# Shaping an antibody against a bacterial Rieske subunit

The target is the Rieske iron-sulfur subunit of a bacterial cytochrome bc1 complex, an enzyme of electron transport. The site is mostly loops, mixing acidic side chains with an arginine and a proline-rich stretch.

Target: MDTFLDEIRVFIQRKGNGYRAMSAVCTHLGCTVNPDEKAGEGFRCPCHGSVFDEDGRVLEGPAPAPLPCYAVSLARDGRLVVDRDRTVTADRYLMLDTASTDAEGEPA

The binder is an antibody Fv with a heavy chain (HC) and a light chain (LC), each numbered sequentially. Residues without a chain label belong to the target.

Starting design: VH: QVQLQQSGPELVKPGASVKISCKASGYTFTSSYMNWVKQRPGQGLEWIGRINPDNGGTNYSEKFKGKATLTADKSSSTAYMHLSSLTSVDSAVYFCARSRASRKDAGLMDYWGQGTSVTVSS VL: DILLTQSPAILSVSPGERVSLSCRASQSVVRYLHWYQQRTNGSPRPLIKYATESVSGIPSRFSGSGSGTDFTLNINSVESEDIADYFCQQDQYAEQTFGAGTKLELK

All structures and effects here come from computed predictions, not experiments. Each step is compared with the working design, the best one so far.

## Step 1: LC V30H and Y32T

In CDR-L1, LC V30 rests against target T89 and D91, while LC Y32 hydrogen-bonds to D55 and lies against D55 and R57. What happens with histidine and threonine there?

Result: The pair is predicted to diminish binding sharply, and no reliable pose emerges. Threonine probably cannot match tyrosine's reach, though either mutation could be responsible.

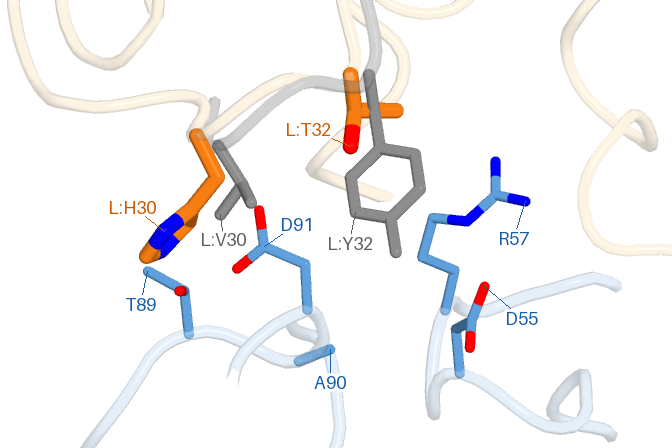
LC V30H and Y32T overlaid on the earlier pose near target D55, R57, T89 and D91, with old side chains gray, new ones orange and target residues blue. Dashes in these pictures mark polar contacts in a single prediction; some don't hold up in repeat predictions, and the text doesn't count them.

## Step 2: HC P53T, LC S28T and Q92Y

HC P53 and LC S28 make no lasting contact, and LC Q92, in CDR-L3, leans on target P66. How do these replacements fare?

Result: Together they are predicted to boost binding and are kept. LC Y92 still meets P66, neither threonine engages, and HC R103 gains contact with D53. An aromatic ring plausibly suits proline, but its share is unknown.

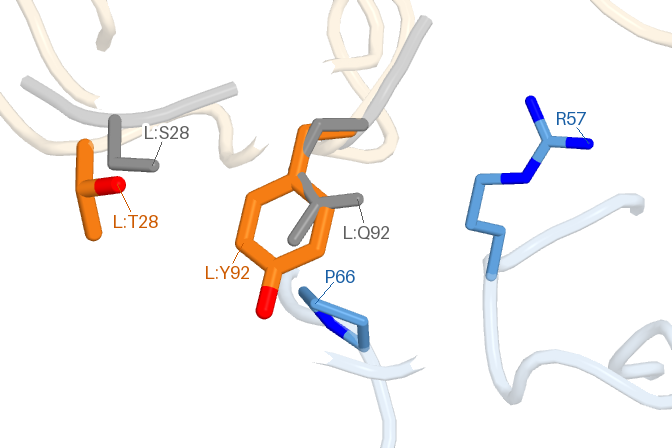
LC Q92Y and S28T with target R57 and P66.

## Step 3: HC Y33S, A101G and LC Y92D

HC Y33, in CDR-H1, hydrogen-bonds to target E60 and presses against it. HC A101 has no steady partner, and LC Y92 covers P66. Will smaller residues serve?

Result: Predicted binding diminishes greatly, leaving no trustworthy pose. Losing both aromatic rings probably strips surface from separate parts of the interface.

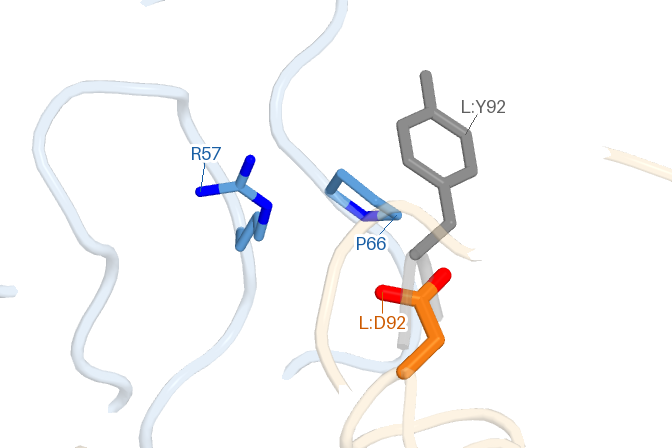
LC Y92D near target R57 and P66.

## Step 4: HC N55K and LC Y93W

HC N55, in CDR-H2, grazes target E60, and LC Y93 lies on A65 and P66. What do lysine and tryptophan bring?

Result: The model predicts a boost in binding, so both carry forward. HC K55 only brushes K38, while LC W93 keeps the same partners. Its broader ring may cover this nonpolar patch better, although the lysine could contribute.

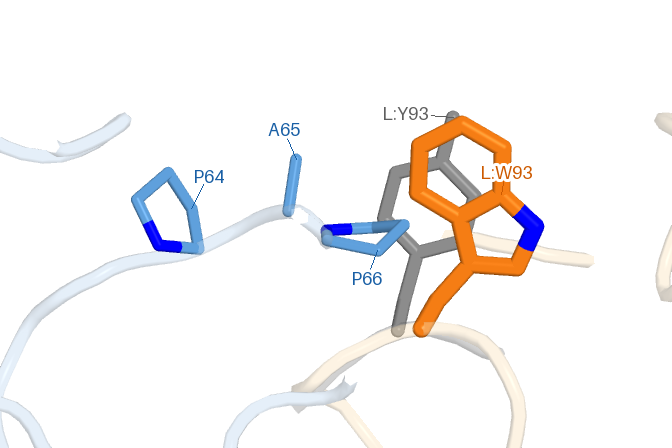
LC Y93W beside target P64, A65 and P66.

## Step 5: HC S102N

HC S102, in CDR-H3, has no steady target contact. Does a longer polar side chain matter?

Result: Predicted binding is essentially unchanged, and serine stays. The asparagine skims A39, E41 and L59, apparently too lightly to count.

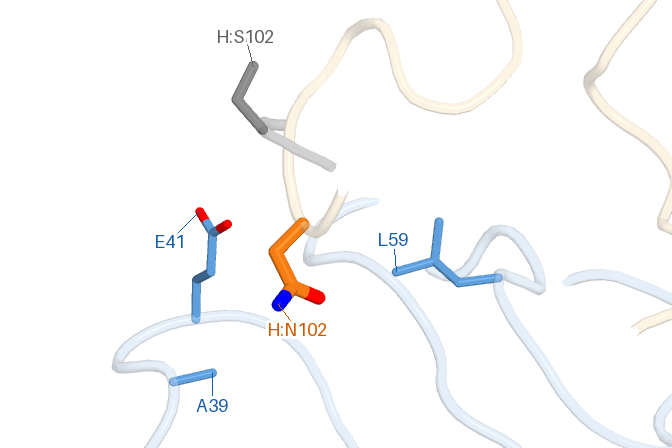
HC S102N with target A39, E41 and L59.

## Step 6: HC R50P, G57N and T58N

HC R50 hydrogen-bonds to the backbone of target V58 and L59 and rests on L59. HC G57 grazes E60, and HC T58 pairs backbone to backbone with G61. How does CDR-H2 take these mutations?

Result: They are predicted to diminish binding severely, with no dependable pose. Proline is a natural suspect, since it cannot donate arginine's hydrogen bonds and may distort the strand.

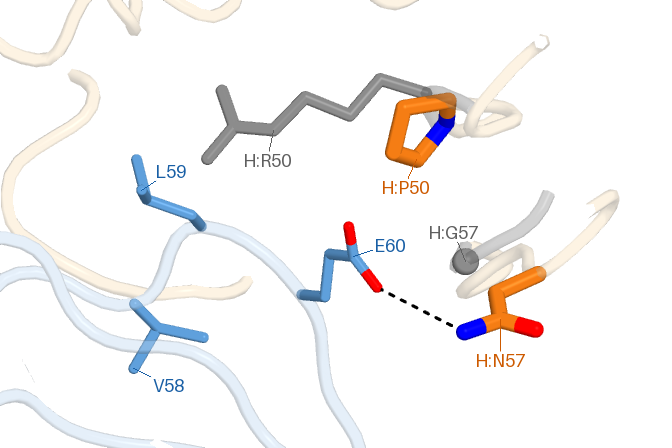
HC R50P and G57N near target V58, L59 and E60.

## Step 7: HC G57N and LC V30K

HC G57 sits at the fringe of target E60, and LC V30 nestles against T89 and D91. Do polar replacements suit these spots?

Result: Binding is predicted to diminish, so neither is adopted. HC N57 hydrogen-bonds to E60, but LC K30 merely skims D55, C69 and T89. Lost valine packing may be the cost, though contacts also shift around CDR-H2.

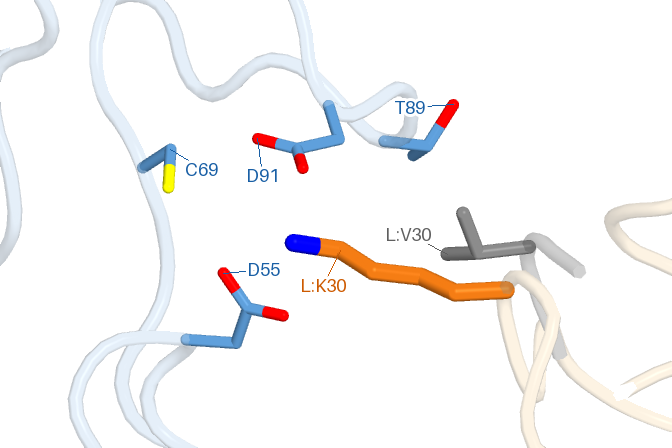
LC V30K with target D55, C69, T89 and D91.

## Step 8: HC D54G and G57N

HC D54 has no steady partner, and HC G57 again just reaches target E60. What does the asparagine do in this company?

Result: This pair is predicted to boost binding and joins the working design. HC N57 only grazes E60 here, while LC T28 gains a hydrogen bond and packing with T89. Removing aspartate may ease repulsion from an acidic surface, or glycine may relax the loop. Evidently HC G57N can be tolerated.

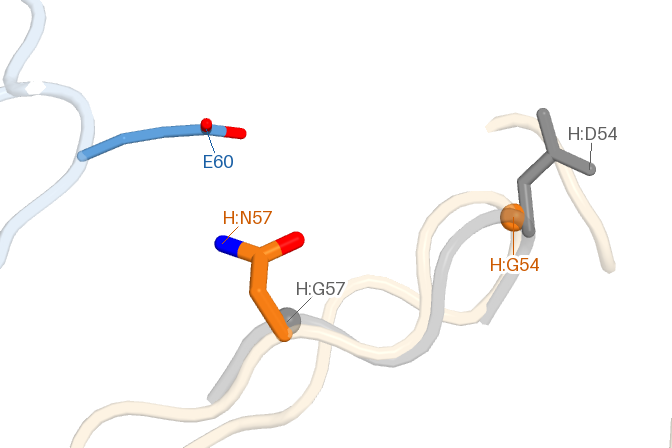
HC G57N and D54G near target E60, with the old binder overlaid on the new pose.

## Step 9: HC Y33F, K104R and LC V30N

HC Y33 hydrogen-bonds to target E60, HC K104 brushes R57, and LC V30 contacts target D91. Are these swaps as mild as they look, or do they matter?

Result: The set diminishes predicted binding and is dropped. HC F33 lies against E60 without a hydroxyl to bond with, and LC N30 makes only glancing contacts. LC T28 also loses its bond to T89. These losses seem to outweigh a new bond from the HC R104 backbone to R57.

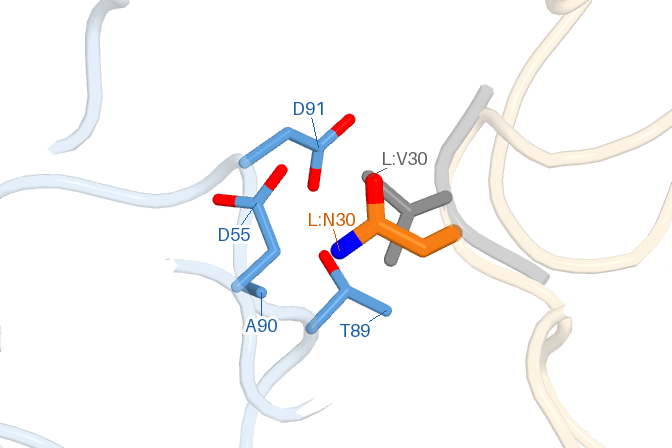
LC V30N with target D55, T89, A90 and D91.

## Step 10: LC Q96H

LC Q96 belongs to CDR-L3 but has no steady target contact. What does histidine do here?

Result: It is predicted to boost binding and is retained. Histidine makes no steady contact either, and HC R103 loses a bond to the backbone of F52, so the contacts do not explain the gain.

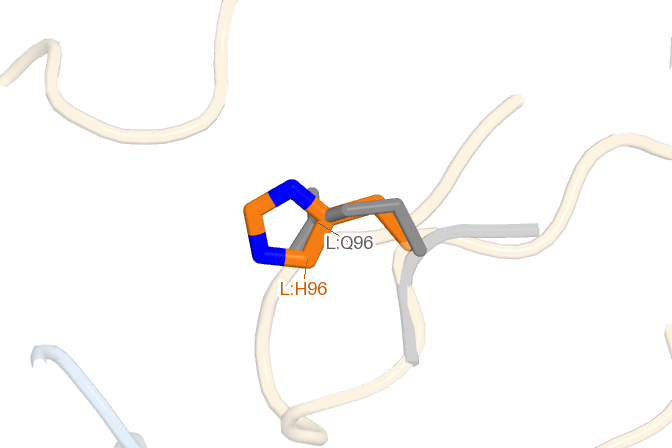
LC Q96H, with no target residue close enough to draw.

## Step 11: HC N57K and LC D91Y

In the working design, HC N57 now hydrogen-bonds to target E60, and LC D91 forms a salt bridge with R57. How do lysine and tyrosine compare?

Result: Predicted binding diminishes steeply. HC K57 bonds to the backbone of G49 instead, LC Y91 merely rests on R57, and neighboring LC contacts fall away. The missing charge pair is a likely cause, though not isolated here.

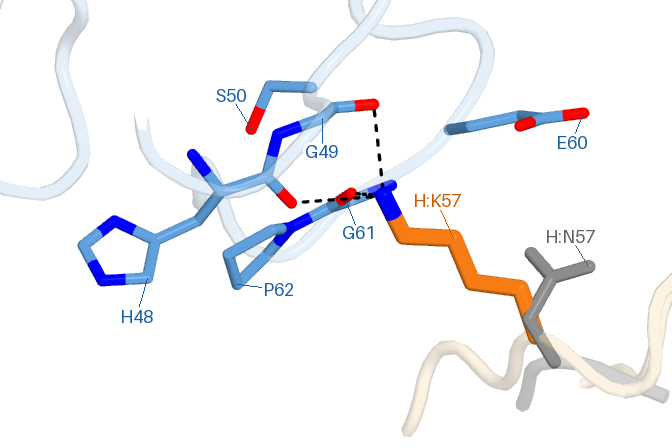
HC N57K among target H48, G49, S50, E60, G61 and P62.

## Step 12: HC Y33N

HC Y33 offers target E60 both its ring and its hydroxyl. Can asparagine, another hydrogen-bond donor, stand in?

Result: This mutation alone is predicted to diminish binding, so tyrosine stays. HC N33 holds no steady contact, presumably being too short. A new salt bridge from HC K55 to E60 does not make up the difference.

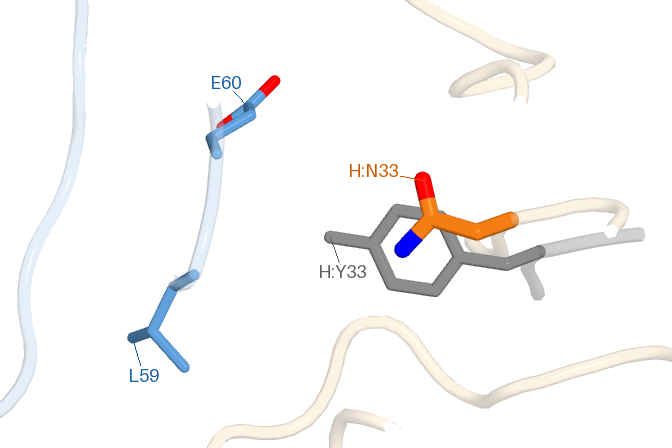
HC Y33N near target L59 and E60.

## Step 13: LC V30F, R31Y and Y32F

LC V30 touches target A90 and D91, LC R31 currently has no steady partner, and LC Y32 bonds to D55 while lying against D55 and R57. What does an aromatic run achieve?

Result: The prediction is diminished binding, and the set is discarded. LC F32 keeps the packing, LC Y31 takes over bonding to D55, and LC F30 also reaches D55. However, LC T28 leaves T89 and LC Y92 stops packing on D55, suggesting that the added bulk displaces neighbors.

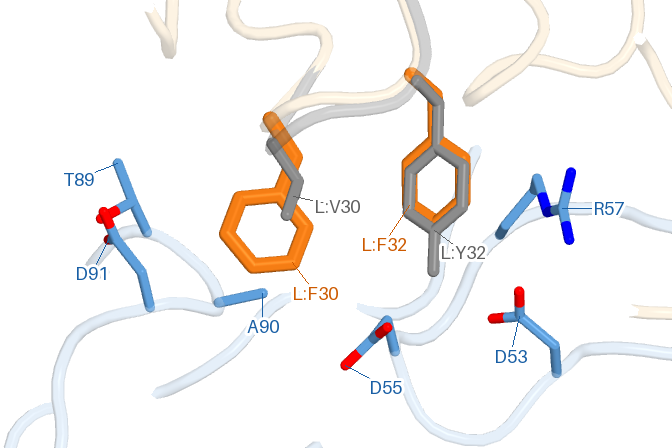
LC V30F and Y32F with target D53, D55, R57, T89, A90 and D91.

## Step 14: HC Y33F and LC Y32I

HC Y33 bonds to and packs against target E60. LC Y32 does the same with D55 and also touches R57. What follows when both become nonpolar?

Result: Binding is predicted to diminish greatly. HC F33 hardly reaches E60, LC I32 retains only R57, and LC Y92 loses its backbone bond to V58. Both carboxylates lose a hydroxyl partner, which probably loosens each chain's grip.

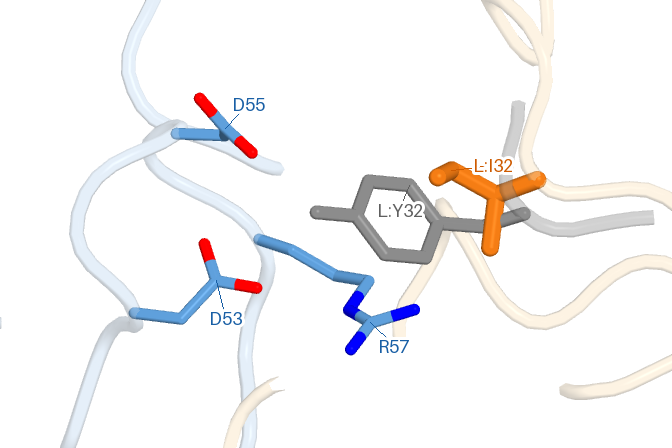
LC Y32I beside target D53, D55 and R57.

## Step 15: LC D91N

LC D91 is salt-bridged to target R57. Asparagine keeps the shape without the charge, so what changes?

Result: This single mutation is predicted to diminish binding sharply. LC N91 scarcely touches R57, and new HC bonds to L59, E60 and G61 do not compensate. Together with step 11, this points to the negative charge itself as important.

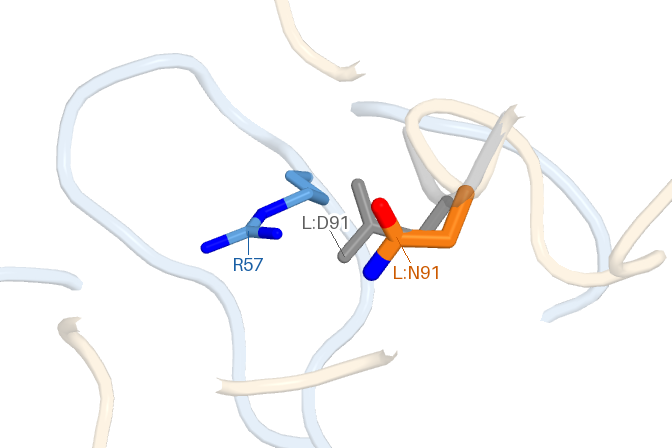
LC D91N beside target R57.

## What the target asks of a binder

The best design is the working design from step 10, carrying HC P53T, D54G, N55K and G57N with LC S28T, Q92Y, Y93W and Q96H. Its modelled interface is confident, and it is predicted to bind far better than the start.

Final design: VH: QVQLQQSGPELVKPGASVKISCKASGYTFTSSYMNWVKQRPGQGLEWIGRINTGKGNTNYSEKFKGKATLTADKSSSTAYMHLSSLTSVDSAVYFCARSRASRKDAGLMDYWGQGTSVTVSS VL: DILLTQSPAILSVSPGERVSLSCRASQTVVRYLHWYQQRTNGSPRPLIKYATESVSGIPSRFSGSGSGTDFTLNINSVESEDIADYFCQQDYWAEHTFGAGTKLELK

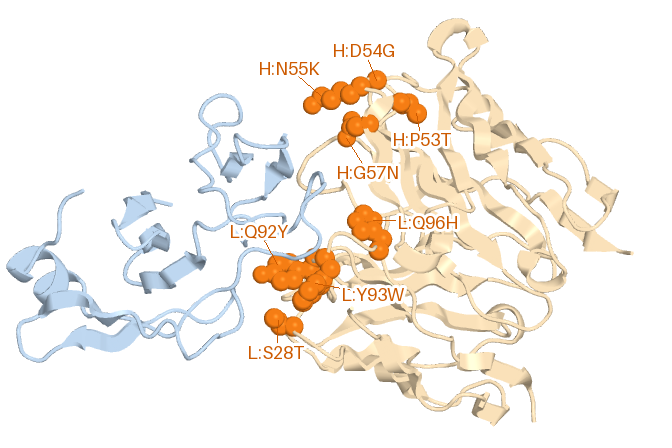
The final complex, with the target pale blue, the binder pale orange and mutated side chains as orange spheres.

The predictions most clearly favor aspartate at LC 91 facing target R57, and tyrosine at HC 33 reaching E60, where HC N52 and N57 add hydrogen bonds. Histidine at LC 96 also helps, for unclear reasons.

Evidence from combined mutations favors tyrosine at LC 32 for D55, aromatic rings at LC 92 and 93 over P66, and compact valine at LC 30 beside A90 and target D91. The final model also has HC R50, LC Y92 and LC A94 bonding to the target backbone, LC T28 holding T89, and HC R103 salt-bridged to D36.

The predictions argue against neutralizing LC D91, shortening the contact tyrosines or removing their hydroxyls, crowding CDR-L1, and probably placing proline at HC 50.